Recognition of a divalent cation tolerance protein by a minibinder

The target, a periplasmic divalent cation tolerance protein from Elusimicrobiota, posed a problem of mixed chemistry. Its site set lysines and acidic residues beside nonpolar side chains, across helices and loops. A binder had to cover the nonpolar surface without stranding charged groups away from water or a partner.

Target sequence: MNFLTVFVTVPNLKTANKITDIVLKNKLCACVSVLKNADSYYWWKNKITRSREALLIMKTSRKNFRKLEKQIKDVHPYEVPEIVSFKIDKASKDYLNWIKKYAG

Starting binder, 94 residues: KLVVTLDADISDESELKPGDVKDIDIKVKLPNGKEVTVSAIVSKYSSGSYKAAIFVLGEPVAAKSIILKKKDAKGATVTVSIPDLDLEVVLTLK

Here is the predicted structure of the unmutated complex.
């Protein structure tokens, strides 16, 4: 069974909190960590732009990614939001069992 | 059927950037006795549009959204039905 860490960038903490509540209560991920006060620098309309954002780090099973992405995109303020997954290569058995229990 | 009315003031458009939000929350007791928060986030989605996202937070949860052109947004009424909860959310953009 494959497990994922998923990064989601949001424009503010209010958006972060609402997305967190939706994805946890729908059992689409086992946890969400919110990193506040990120300074994001990115290319937009051929210029480097700076925005203050928040980063959500989620843990889930691979089977949930499509539903997770769809629910986040539906409510995300950005037209093209950052929703990026990484395979968890190694973790303790207890940690993976915990993800499976709450997001499996 | 329960109807919840929310008003979002978007008259200060010049102060909103893409991703900025107007956030309105109200606690509502559903017919089954459970309390949920009904929340609206109205954001400047692109230079020519707004996104209105309606959340029901608590147990259960739900979310739905709609995108409105700026030309059509001021004074608009958006209705979102959440039939599993016998709930209708009416959002007025002012």
């Amino acid at each position: 069974m494959n497990f994922l860490t998923v990064f989601v960038t949001v424009p503010n903490l209010k958006t972060a909190n609402k997305i967190t509540d939706i994805v946890l209560k729908n059992k689409l991920c086992a946890c969400v960590s919110v990193l506040k006060n990120a300074d994001s620098y990115y290319w937009w309309k051929n210029k480097i732009t700076r925005s203050r954002e928040a980063l959500l780090i989620m843990k889930t099973s691979r089977k949930n990614f499509r539903k997770l992405e769809k629910q986040i995109k539906d409510v995300h303020p950005y037209e093209v939001p950052e929703i990026v997954s990484f395979k968890i290569d190694k973790a303790s058995k207890d940690y993976l069992n915990w993800i499976k229990k709450y997001a499996g | 059927k329960l109807v919840v009315t929310l008003d979002a003031d978007i008259s200060d458009e010049s102060e909103l950037k893409p991703g900025d939000v107007k956030d309105i929350d109200i606690k509502v007791k559903l017919p089954n006795g459970k309390e949920v928060t009904v929340s609206a986030i109205v954001s400047k989605y692109s230079s020519g549009s707004y996104k209105a996202a309606i959340f029901v937070l608590g147990e259960p949860v739900a979310a739905k959204s709609i995108i409105l052109k700026k030309k059509d947004a001021k004074g608009a009424t958006v209705t979102v039905s959440i039939p599993d909860l016998d709930l209708e959310v009416v959002l007025t953009l002012k």

Initially, the binder's D23 and D25 paired with target lysines, F55 lay against the target's K18, I22 and V75, and K51 hydrogen-bonded to target backbone. All structures and outcomes here are computed predictions, untested by experiment. Every edit was made to the binder, and each mutant was compared with the baseline, the best design up to that point.

Mutant 1. Predicted affinity for V21->W with L57->M improved. On strand 2, valine had only grazed the target's N12 and T15, whereas tryptophan lay against its P11 and P77, plausibly because proline rings suit a broad aromatic face. The loop methionine kept leucine's contacts with target D21 and I22. The binder's S43 and S46 gained hydrogen bonds, while I41, K51 and A53 lost some packing. Both edits entered the baseline.

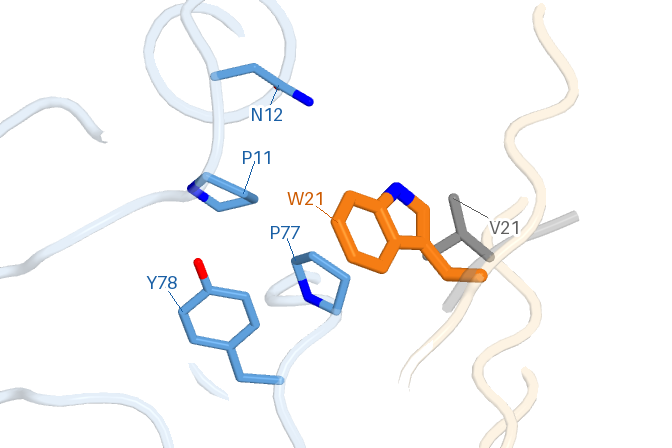
V21->W near target P11, N12, P77 and Y78, with the old binder overlaid on the new pose (old side chain gray, new orange, target residues blue). Each close-up shows one of several predicted models, with close polar atoms joined by dashes; the text counts only contacts that most of the models share.

Mutant 2. For Y45->R with A53->H, binding was expected to be far weaker than the baseline's. Tyrosine on strand 3 had rested against target E79, and alanine on strand 4 had skimmed target D74. No reliable pose emerged. Arginine should complement a glutamate, so crowding by histidine was a plausible, unproven cause.

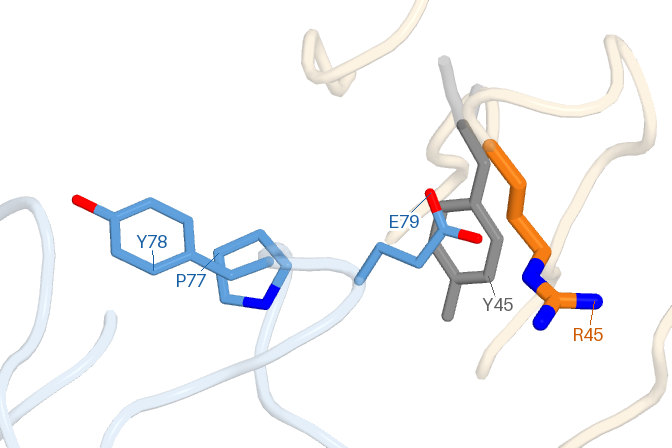
Y45->R beside target P77, Y78 and E79.

Mutant 3. Versus the baseline, K51->T with G58->D was predicted to bind far worse. The strand 4 lysine had hydrogen-bonded to the backbone of target K73 and H76, while the loop glycine lay at the fringe of target K25. The mutant could not be placed with confidence. Threonine probably lacked the reach for those bonds, and aspartate may have strained the loop.

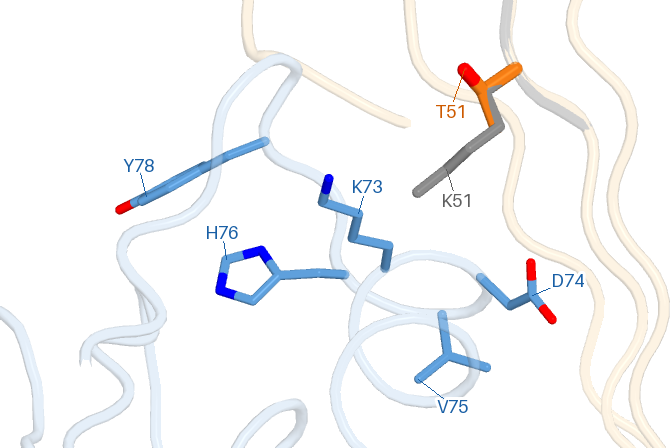
K51->T, overlaid on the earlier pose, near target K73, D74, V75, H76 and Y78.

Mutant 4. The pair S43->W and S65->A was modelled as much looser than the baseline. S43 on strand 3 had hydrogen-bonded to the backbone of target P77, and S65 on strand 5 to target D74. Both hydroxyls were removed, and no dependable complex resulted. Tryptophan may have been too large for so close an approach.

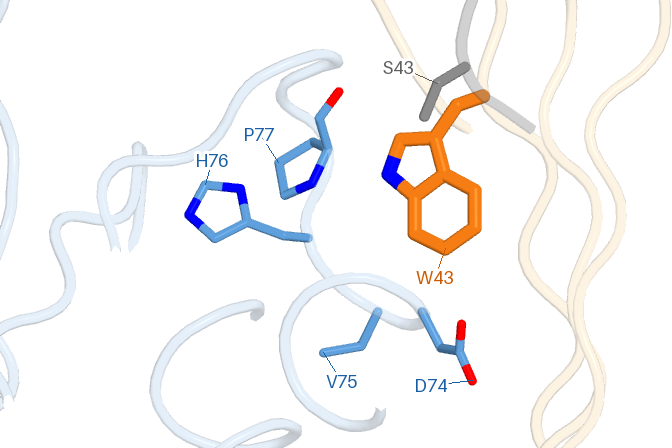
S43->W beside target D74, V75, H76 and P77.

Mutant 5. With D23->E and S65->P present, the binder's predicted hold loosened sharply. D23 on strand 2 had touched target K14 and formed a salt bridge with K18, while S65 had bonded to target D74. The new arrangement was uncertain. Glutamate preserved charge but altered reach, and proline, lacking a backbone amide hydrogen, could have disrupted strand 5.

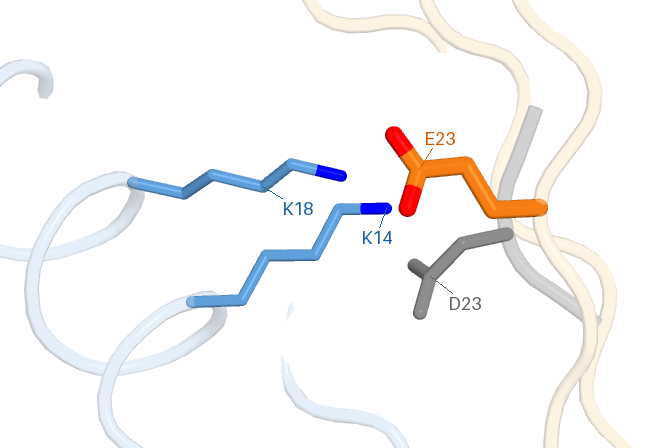
D23->E, overlaid on the earlier pose, near target K14 and K18.

Mutant 6. Predicted affinity for S43->Q with V61->I was severely compromised. Besides the serine's bond to target P77, this put at stake the loop valine's packing against target I22 and K25 and its backbone bond to N26. No credible pose was found. Both replacements were larger, suggesting limited room at one position or both.

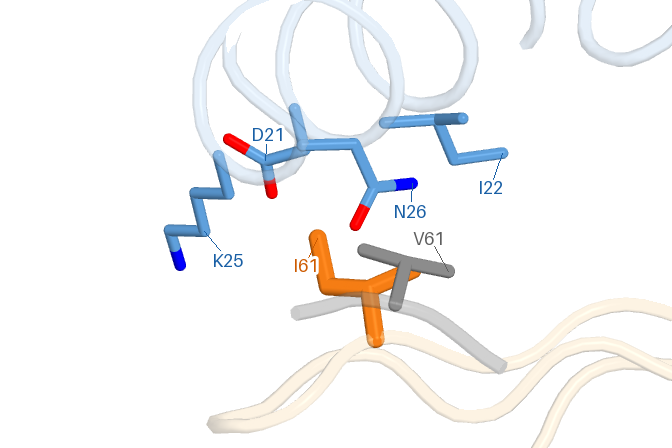
V61->I beside target D21, I22, K25 and N26.

Mutant 7. For Y45->R with T92->K, binding was expected to be stronger than the baseline's. Arginine kept tyrosine's contact with target E79 and added a salt bridge. Position 92, on strand 7, had no lasting target contact before or after. The binder's G58 and A63 gained backbone bonds to target D21 and Q71, M57 traded target I22 for K18, and S43 lost its hydrogen bond. Both edits were kept, casting further suspicion on the histidine in mutant 2.

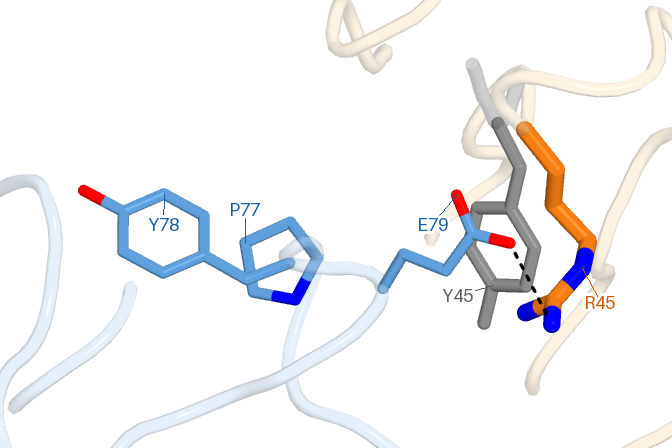
Y45->R with target P77, Y78 and E79.

Mutant 8. Versus the baseline, D25->E with S65->Y was predicted to bind much worse. D25 on strand 2 had bridged target K14 and K18, and S65 had sat against target D74. The mutant found no convincing placement. A longer acid might have misaligned the salt bridges, or tyrosine might have crowded D74.

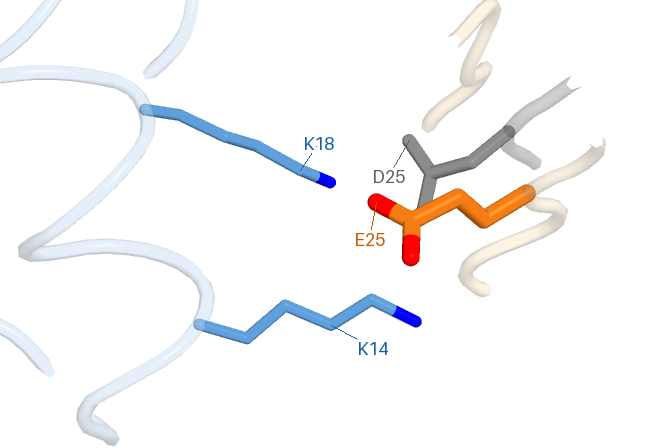
D25->E beside target K14 and K18.

Mutant 9. The pair R45->Y and P60->F was modelled as far looser than the baseline. Arginine had paired with target E79, and the loop proline had only brushed target K25 and N26. No trustworthy pose was obtained. Since tyrosine had served at position 45 before, suspicion fell on exchanging a loop-stiffening proline for a bulky aromatic.

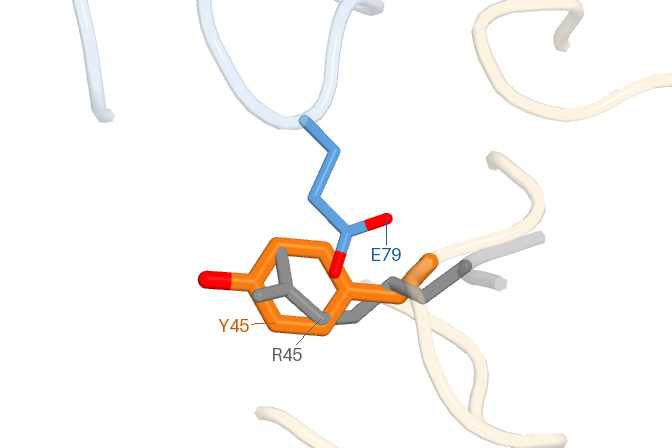
R45->Y, overlaid on the earlier pose, near target E79.

Mutant 10. With D25->S and A62->V present, the predicted hold slackened greatly. Serine could not replace the aspartate's salt bridges to target K14 and K18. Valine added branching where a loop alanine had lightly met target N26 and Q71. The binding geometry was unresolved, so lost charge was a reasonable explanation but not an isolated one.

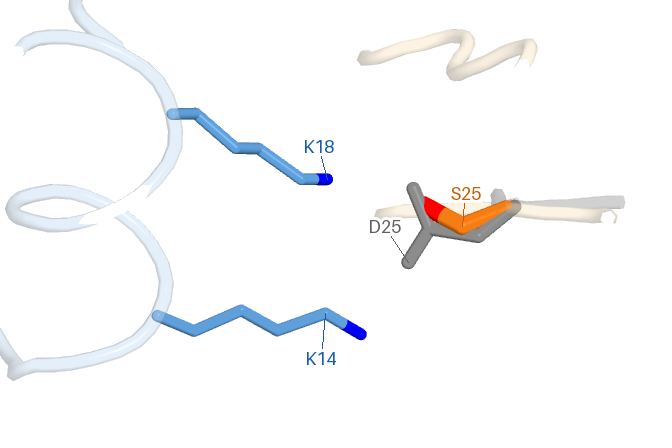
D25->S, overlaid on the earlier pose, near target K14 and K18.

Mutant 11. Predicted affinity for R45->L with S65->E was compromised. Leucine still touched target E79 but made no salt bridge. Glutamate replaced serine's hydrogen bond with a negative charge close to target D74, a likely source of repulsion. The binder's S43 regained its bond to target P77, but the baseline stood.

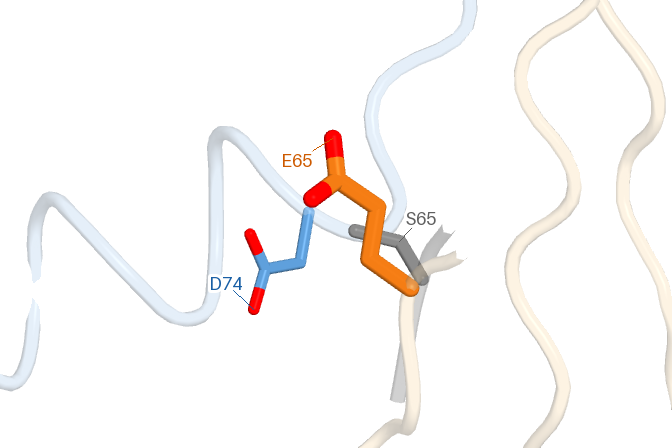
S65->E beside target D74.

Mutant 12. For I26->K with R45->Y, binding was expected to be stronger than the baseline's. Position 26, on strand 2, made no persistent target contact in either form. Tyrosine rested against target E79 without arginine's salt bridge, which was evidently dispensable. Elsewhere, the binder's D23 gained a salt bridge to target K14, S43 bonded to the backbone of P77, and V61 made a backbone bond to N26. The contacts at the edited positions did not explain the gain. Both edits were carried forward.

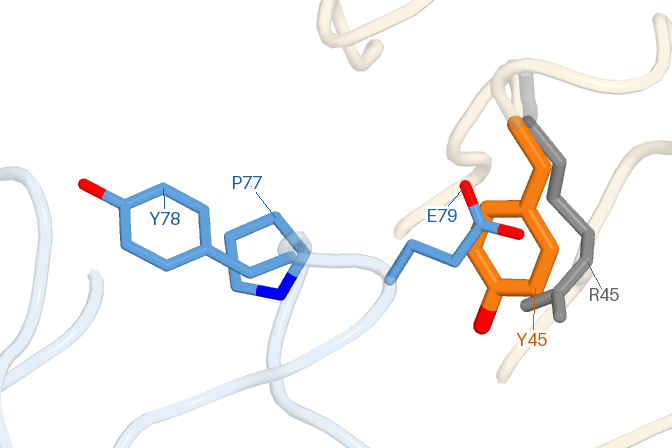
R45->Y beside target P77, Y78 and E79.

Mutant 13. Versus the baseline, I41->W with E59->D was predicted to bind far worse. On strand 3, tryptophan kept isoleucine's contacts with target V75 and P77 and also reached K18, while the shortened loop acid lost its slight contact with target K25. The binder's V61 gained packing, but D23 lost its bridge to target K18, K51 its bond to D74, and F55 its contact with I22. The large ring may have displaced its neighbours from their partners.

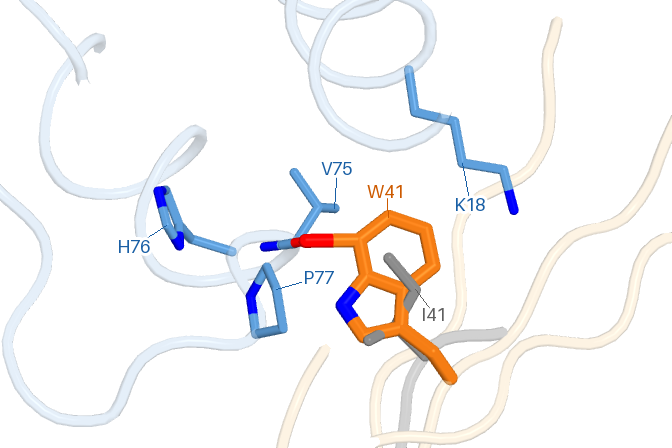
I41->W beside target K18, V75, H76 and P77.

Mutant 14. The pair P60->D and S65->A was modelled as tighter than the baseline. Aspartate, like proline, only skirted target K25 and N26. Alanine stayed against target D74 without a hydrogen bond, and the binder's V61 lost its backbone bond to target N26. Longer-range attraction between the new acid and K25 may have helped, but the contacts gave no clear explanation. Both edits were kept, and alanine's acceptance here pointed to the tryptophan in mutant 4.

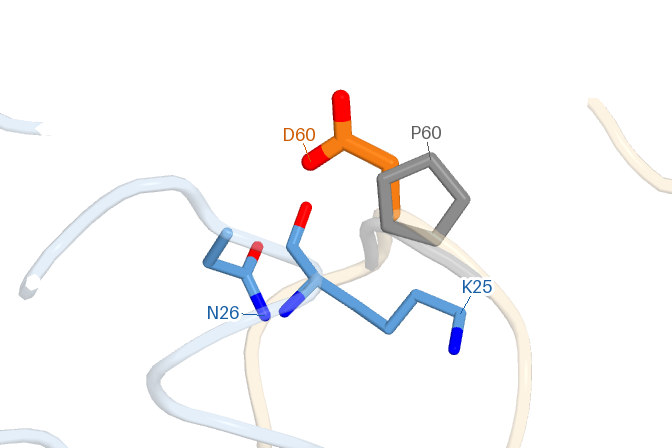
P60->D beside target K25 and N26.

Mutant 15. With I24->L and S43->Y present, the predicted hold loosened drastically. I24 on strand 2 had made only glancing contact with target K18, whereas S43 had nestled against target P77 and bonded to its backbone. No reliable complex emerged. As with tryptophan and glutamine, a larger residue at position 43 probably did not fit, although each was tried with a second edit.

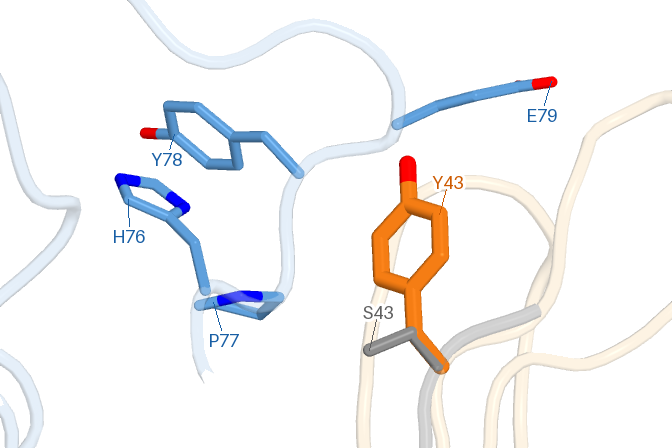
S43->Y, overlaid on the earlier pose, near target H76, P77, Y78 and E79.

Mutant 16. Predicted affinity for S39->D with Y45->G was heavily compromised. On strand 3, serine had lain at the edge of target K18, and tyrosine against target E79. The pose became indeterminate. Glycine removed that packing and may have destabilized the strand, outweighing any attraction between aspartate and K18.

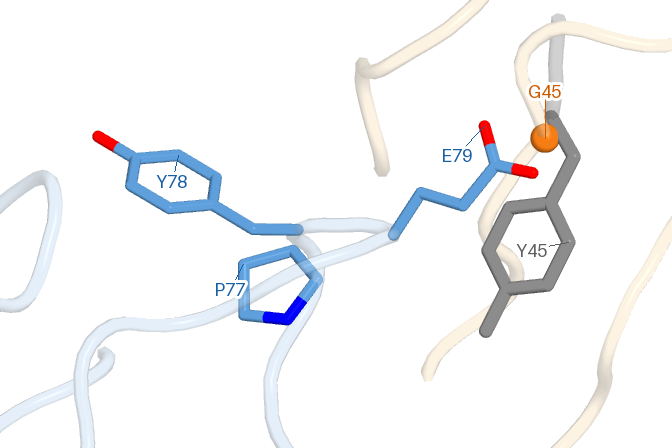
Y45->G, overlaid on the earlier pose, near target P77, Y78 and E79.

Mutant 17. For D23->S with A53->V, binding was expected to be far weaker than the baseline's. Serine removed the charge that had paired with target K14 and K18, and valine enlarged a residue lying just short of target D74 and V75. The mutant had no well-supported pose. Either lost charge or crowding could have been responsible.

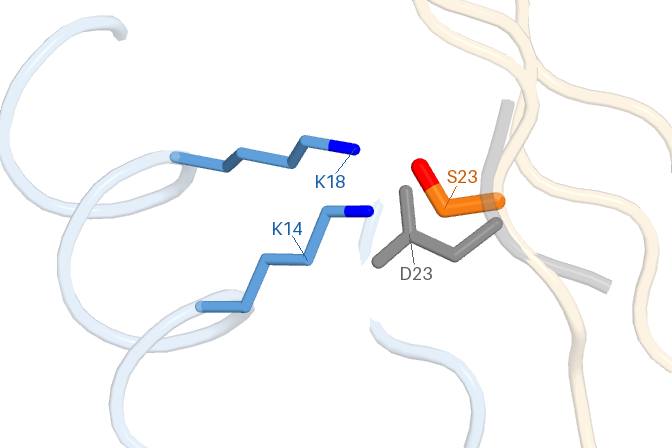
D23->S, overlaid on the earlier pose, near target K14 and K18.

The best design overall was mutant 14, which carried V21->W, I26->K, L57->M, P60->D, S65->A and T92->K. It was predicted to bind far better than the starting design, with a confidently modelled interface.

Final binder: KLVVTLDADISDESELKPGDWKDIDKKVKLPNGKEVTVSAIVSKYSSGSYKAAIFVMGEDVAAKAIILKKKDAKGATVTVSIPDLDLEVVLKLK

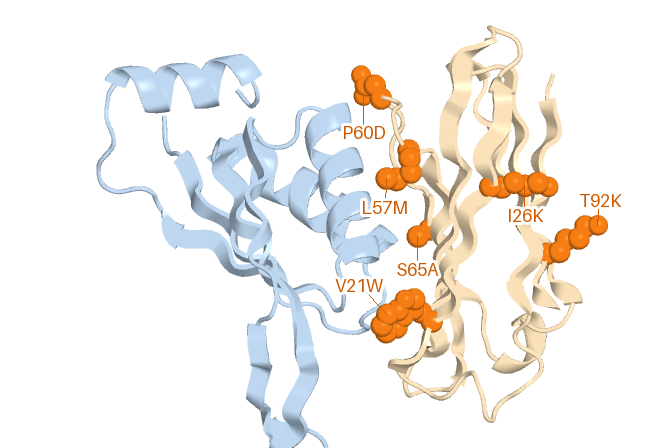
The final complex, with the target pale blue, the binder pale orange and side chains that differ from the start as orange spheres.

The predictions favored a binder with aspartates at 23 and 25 facing target K14 and K18, and a lysine at 51 reaching the backbone of target K73, D74 and H76. Nonpolar contact came from the binder's W21 against target P11 and P77, I41 against P77, F55 against K18, I22 and V75, and M57 against K18 and D21. Target E79 accepted tyrosine or arginine at binder position 45, alongside hydrogen bonds from S46. Backbone bonds from the binder's G58 and A63 to target D21 and Q71 completed the interface.

Small side chains were favored at the close approaches: serine at 43, alanine at 53, and alanine or serine at 65. The predictions argued against added bulk there or at 41, an acid facing target D74, glycine at 45, and changes to the length or charge of the lysine-binding aspartates. Because the edits came in pairs, these preferences remained inferences.